How can a small binder grip a surface where long, positively charged side chains lie among hydroxyl groups and aromatic rings? Charged and polar groups give up water when buried and need partners in return, while rings need something to rest against. This was the problem posed to a nanobody by a site on the ferric uptake regulation protein from Bacillota.

Target sequence: MAEYETKQKRILLDFLRAHPDRGFSVEELYSALCEAGPIEQVPGKSTIYRFIPKLVSEGLVKRFSGEHGRQFAYQIVSCDHCDAHLHLKCTACGGLYHMDHAVSERIMNEVLSRSNFSLDEKETVLFGVCNGCKERRKE

Starting nanobody: QVQLQESGGGLVQAGGSLRLSCAASGNTFSLFIMGWYRQAPGKEREFVAAINSSGSAQYADSVKGRFTISRDNAKNTVYLQMNSLKPEDTAVYYCASEQTDYWGQGTQVTVSS

All structures and outcomes here were computed, and none was confirmed by experiment. Numbering runs sequentially along each chain and follows no antibody scheme. Residues belong to the binder unless labelled as the target's.

## Trial 1: Ala50 and Ser97

The swaps p.Ala50Asp in CDR2 and p.Ser97Gly in CDR3 replaced residues that grazed target Arg50 and Ser46, respectively. Compared with the starting design, the variant showed a large loss of predicted affinity. No reliable pose emerged, so contacts could not explain the loss.

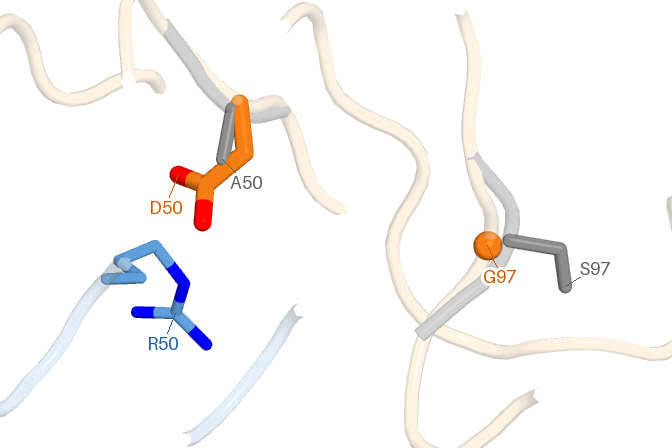
The swaps p.Ala50Asp and p.Ser97Gly are laid onto the earlier pose near target Arg50, with old side chains gray, new ones orange and target residues blue. Each close-up shows one of several predicted models, with close polar atoms joined by dashes; the discussion ignores those that don't recur across predictions.

## Trial 2: Asn52 and Ser53

The binder was modified through p.Asn52Leu and p.Ser53Lys, at CDR2 positions that brushed target Met1, and its predicted affinity held about steady. Leu52 rested against that methionine, while Lys53 found no lasting partner. Framework contacts were both gained and lost, perhaps cancelling out. The starting design remained the running best.

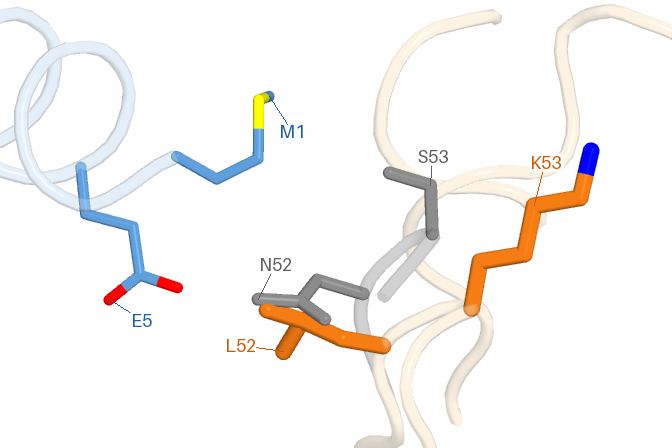
The swaps p.Asn52Leu and p.Ser53Lys appear with target Met1 and Glu5.

## Trial 3: Ser97 and Glu98

Here p.Ser97Gly accompanied p.Glu98Arg in CDR3. Ser97 skimmed target Ser46, whereas Glu98 hydrogen-bonded to target Thr47 and formed a salt bridge with target Arg50. The variant was predicted to engage far less strongly than the running best. It could not be placed confidently. Repulsion between arginines was a plausible cause, though the glycine may have contributed.

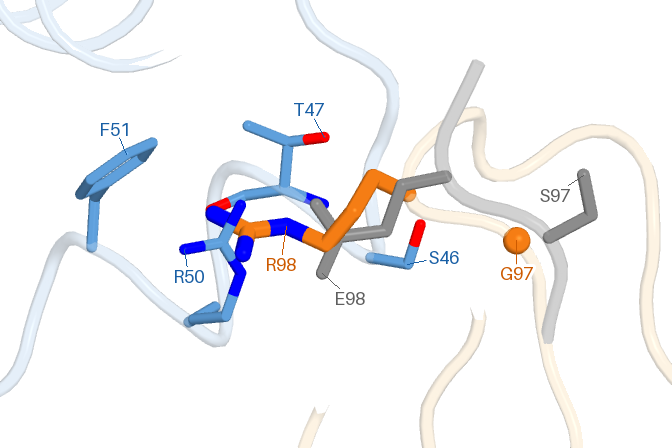
The swaps p.Glu98Arg and p.Ser97Gly overlay the earlier pose beside target Ser46, Thr47, Arg50 and Phe51.

## Trial 4: Asn52 and Gln58

In CDR2, p.Asn52Asp changed a marginal neighbour of target Met1, and p.Gln58Ala removed an amide that lay against target Arg50 and Lys54, hydrogen-bonding to the arginine. According to the model, the pair greatly decreased binding. The pose was uncertain, but alanine was probably too short to replace the glutamine's contacts.

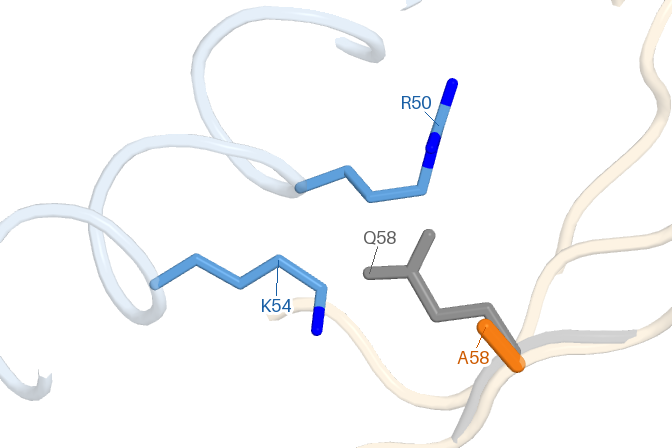
The swap p.Gln58Ala overlays the earlier pose beside target Arg50 and Lys54.

## Trial 5: Asn52 and Gln58 again

The same p.Asn52Asp came with p.Gln58Asp, again replacing the glutamine against target Arg50 and Lys54. Compared with the running best, this binder showed a gain in predicted affinity, and both swaps were carried forward.

Asp58 formed salt bridges with both basic residues, despite the like charge of target Glu5 nearby. Asp52 settled against target Met1, and Ala50 against target Arg50. Only position 58 distinguished this variant from the previous one, so aspartate clearly outperformed alanine there, probably because one carboxylate could serve two positive partners.

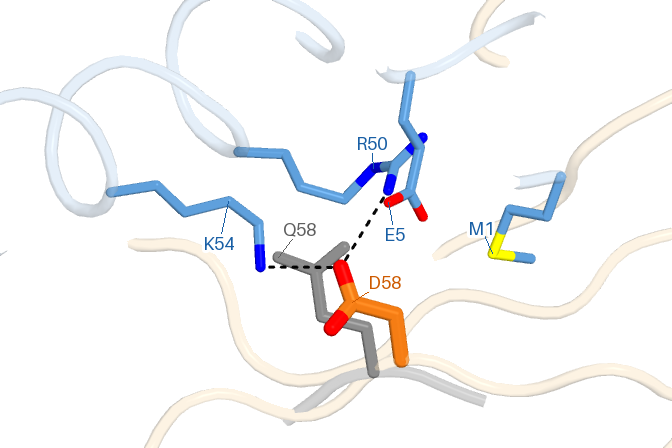
The swap p.Gln58Asp appears with target Met1, Glu5, Arg50 and Lys54.

## Trial 6: Ser56 and Glu98

Ser56 scarcely reached target Met1, while Glu98 paired with target Arg50. The binder was modified through p.Ser56Asn and p.Glu98Ile, and its predicted affinity fell steeply. No dependable complex resulted. A hydrocarbon side chain cannot form a salt bridge, which suggested position 98 as the main cause.

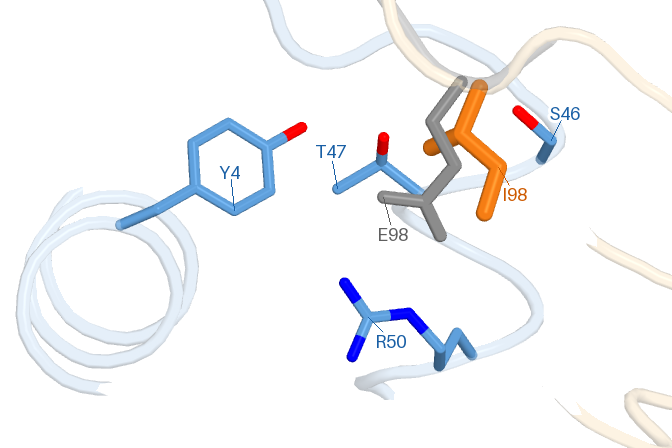
The swap p.Glu98Ile overlays the earlier pose near target Tyr4, Ser46, Thr47 and Arg50.

## Trial 7: Asp58 and Asp101

The swap p.Asp58Glu lengthened the acid bridging target Arg50 and Lys54, and p.Asp101Pro replaced a CDR3 residue hydrogen-bonded to the backbone of target Lys45. The variant was expected to engage much less strongly than the running best. Its placement was unresolved. Proline may have removed that bond or bent the loop, and glutamate may have overreached.

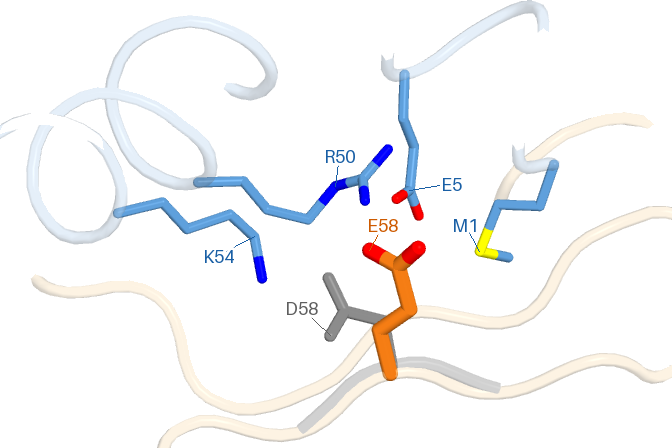
The swap p.Asp58Glu overlays the earlier pose near target Met1, Glu5, Arg50 and Lys54.

## Trial 8: Asp58 and Asp101 again

The same two acids, facing the target's basic pair and its Lys45 backbone, received p.Asp58Tyr and p.Asp101Thr. According to the model, binding decreased sharply. No trustworthy pose was found, plausibly because two negative charges had been withdrawn from a positive surface.

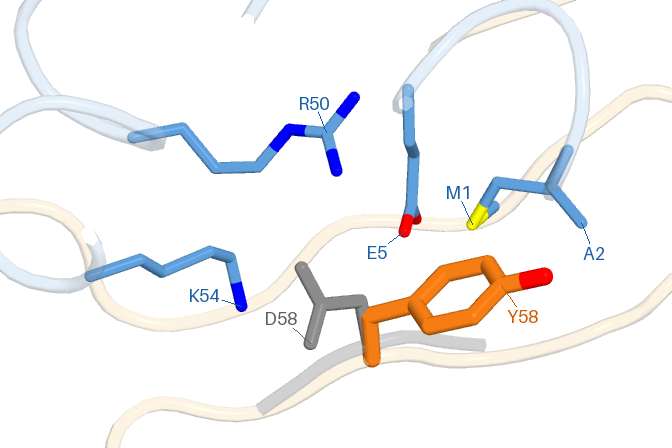
The swap p.Asp58Tyr overlays the earlier pose near target Glu5, Arg50 and Lys54.

## Trial 9: Ala50 and Asp52

The swap p.Ala50Val enlarged a residue touching target Arg50, and p.Asp52Asn restored the amide beside target Met1. Compared with the running best, this binder showed a loss of predicted affinity. Both positions kept their partners, but Asp58 lost its salt bridge to target Arg50 and its proximity to target Glu5. The branched valine may have disturbed the neighbouring charge pair, although neither swap was tested alone.

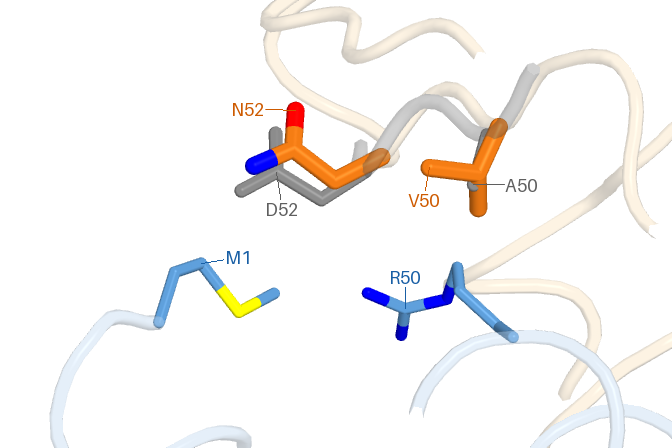
The swaps p.Ala50Val and p.Asp52Asn appear with target Met1 and Arg50.

## Trial 10: Ile33 and Ala96

Ile33 in CDR1 leaned on target Tyr4, and Ala96 in CDR3 just reached target Ser46. The binder was modified through p.Ile33Leu and p.Ala96His, and its computed affinity dropped a long way. Without a reliable pose, crowding by the bulky histidine remained only a guess.

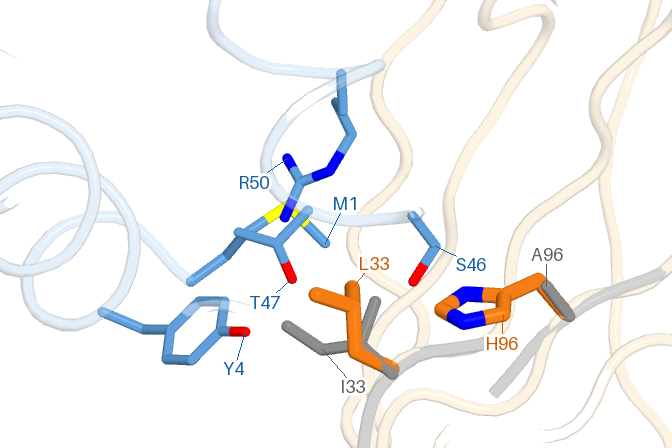
The swaps p.Ile33Leu and p.Ala96His overlay the earlier pose near target Tyr4, Ser46, Thr47 and Arg50.

## Trial 11: Ile33 and Ile51

The swap p.Ile33Pro altered the same partner of target Tyr4, while p.Ile51Phe changed a CDR2 residue with no persistent target contact. The variant was predicted to engage far more strongly than the running best, and took its place.

Pro33 still lay against target Tyr4, and Phe51 stayed out of contact. Ser53, however, now met that tyrosine and made a backbone hydrogen bond to target Glu5. That acid now lay near Asp52 instead of Asp58, and Ala50 lost its packing against target Arg50. Either swap may have reshaped the loops to fit the target's N-terminal segment.

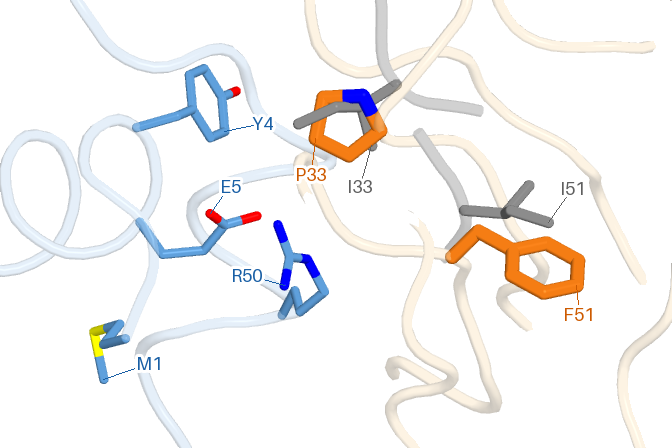
The swaps p.Ile33Pro and p.Ile51Phe appear with target Met1, Tyr4, Glu5 and Arg50.

## Trial 12: Asp58 and Glu98

Together, p.Asp58Tyr and p.Glu98Leu replaced both acids paired with target Arg50. According to the model, they greatly decreased binding. No credible arrangement emerged, probably because target Arg50 and Lys54 had lost their countercharges.

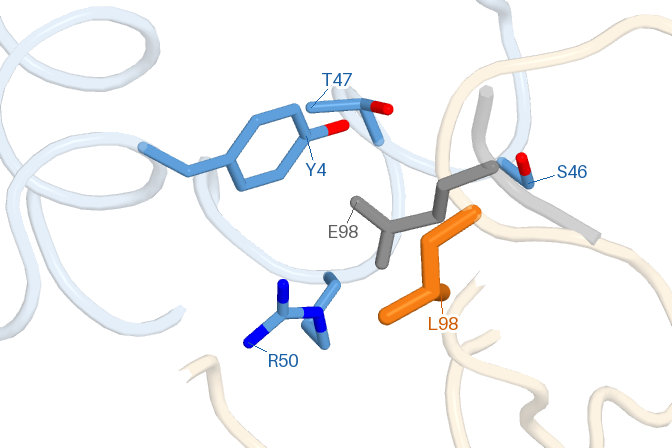
The swap p.Glu98Leu overlays the earlier pose near target Tyr4, Ser46, Thr47 and Arg50.

## Trial 13: Ser54 and Glu98

The swaps were p.Ser54Leu and p.Glu98Gln. Ser54 grazed target Ala2, while Glu98 hydrogen-bonded to target Tyr4 and Thr47 alongside its salt bridge. Compared with the running best, the variant showed a large loss of predicted affinity. Its pose was unreliable. Glutamine preserves glutamate's size and can hydrogen-bond, so charge probably mattered, though the leucine could not be ruled out.

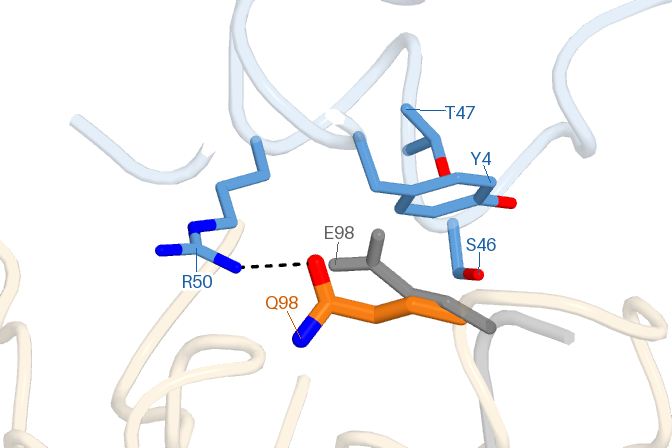
The swap p.Glu98Gln appears with target Tyr4, Ser46, Thr47 and Arg50.

## Trial 14: Ala57 and Thr100

Neither Ala57 in CDR2 nor Thr100 in CDR3 touched the target consistently. The binder was modified through p.Ala57Thr and p.Thr100Gly, and its predicted affinity rose, so both swaps were kept.

Neither new residue made a lasting contact. Asp101 regained packing against target Lys45, seen in earlier designs. A flexible glycine next door may have helped it settle, but the contacts explained little of the gain.

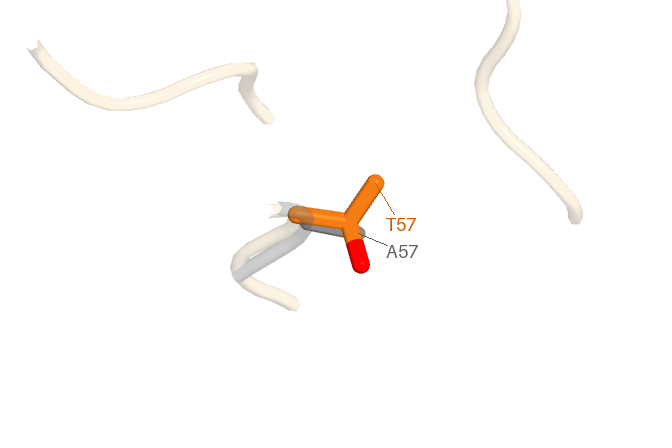
The swap p.Ala57Thr appears with no target residue close enough to draw.

## Trial 15: Ser97 and Asp101

The swap p.Ser97Asp added charge at a glancing contact with target Ser46, and p.Asp101Glu lengthened the acid hydrogen-bonded to the target's Lys45 and Ser46 backbone and Ser46 hydroxyl. The variant was predicted to engage far less strongly than the running best. No firm pose resulted. The extra methylene may have misaligned those bonds, or Asp97 may have been buried without a partner.

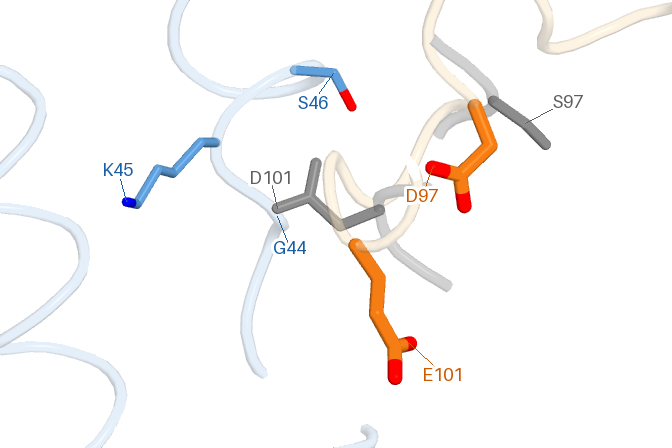
The swaps p.Asp101Glu and p.Ser97Asp overlay the earlier pose near target Gly44, Lys45 and Ser46.

## Trial 16: Ser53 and Ala96

The swap p.Ser53Asn replaced a serine touching target Tyr4 and hydrogen-bonded to target Glu5, while p.Ala96Ser added a hydroxyl near target Ser46. According to the model, binding decreased greatly. Ser96 gained a hydrogen bond to target Ser46, and Asn53 stayed against the tyrosine. However, the bonds to target Glu5 disappeared, as did Asp52's packing against it, and these losses probably outweighed the new bond.

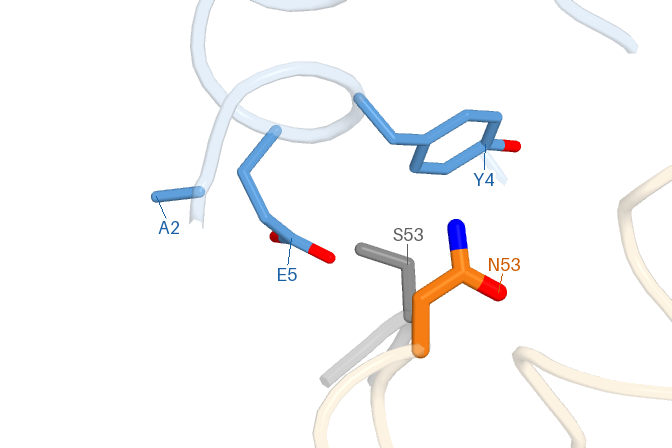
The swap p.Ser53Asn appears with target Ala2, Tyr4 and Glu5.

## Trial 17: Asp58 and Asp101 revisited

The swaps p.Asp58Glu and p.Asp101Ser altered the bridge to target Arg50 and Lys54 and the hydrogen bonds to target Lys45 and Ser46, respectively. Compared with the running best, the variant showed a large loss of predicted affinity. It could not be positioned reliably. Both sites may have required aspartate's particular reach and charge, but their effects were not separated.

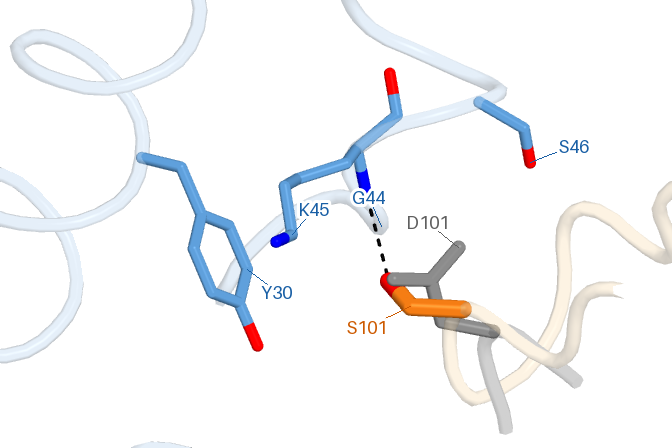
The swap p.Asp101Ser appears with target Tyr30, Gly44, Lys45 and Ser46.

## What the predictions favored

The overall best design came from trial 14 and carried p.Ile33Pro, p.Ile51Phe, p.Asn52Asp, p.Ala57Thr, p.Gln58Asp and p.Thr100Gly. Its interface was modelled confidently, and its predicted binding far exceeded that of the start.

Final sequence: QVQLQESGGGLVQAGGSLRLSCAASGNTFSLFPMGWYRQAPGKEREFVAAFDSSGSTDYADSVKGRFTISRDNAKNTVYLQMNSLKPEDTAVYYCASEQGDYWGQGTQVTVSS

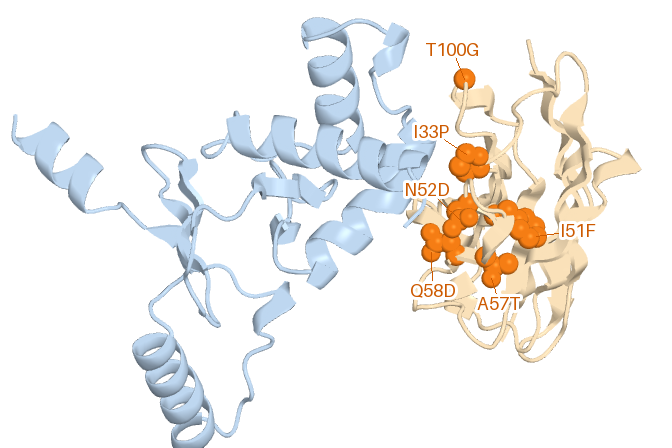
The final complex shows the target in pale blue and the binder in pale orange, with side chains that differ from the start as orange spheres.

The predictions favored three well-placed acids: Asp58 for target Arg50 and Lys54, Glu98 for target Arg50, Thr47 and Tyr4, and Asp101 for the target backbone at Lys45 and Ser46. Around them, the unvaried framework residues Tyr37, Glu44, Arg45, Phe47 and Trp103 covered target Ser46, Tyr49 and Arg50. Compact Pro33, introduced with Phe51, met target Tyr4, and small, polar Ser53 hydrogen-bonded to target Glu5.

The predictions disfavored every variant that neutralized, reversed or lengthened one of those acids, as well as those that enlarged Ala50 or Ala96 or replaced Ser97. Because swaps came in pairs, these preferences remained inferences. The favored approach was to hold the acids in place, keep positions 50, 96 and 97 as they were, and vary loop residues just outside the contact surface.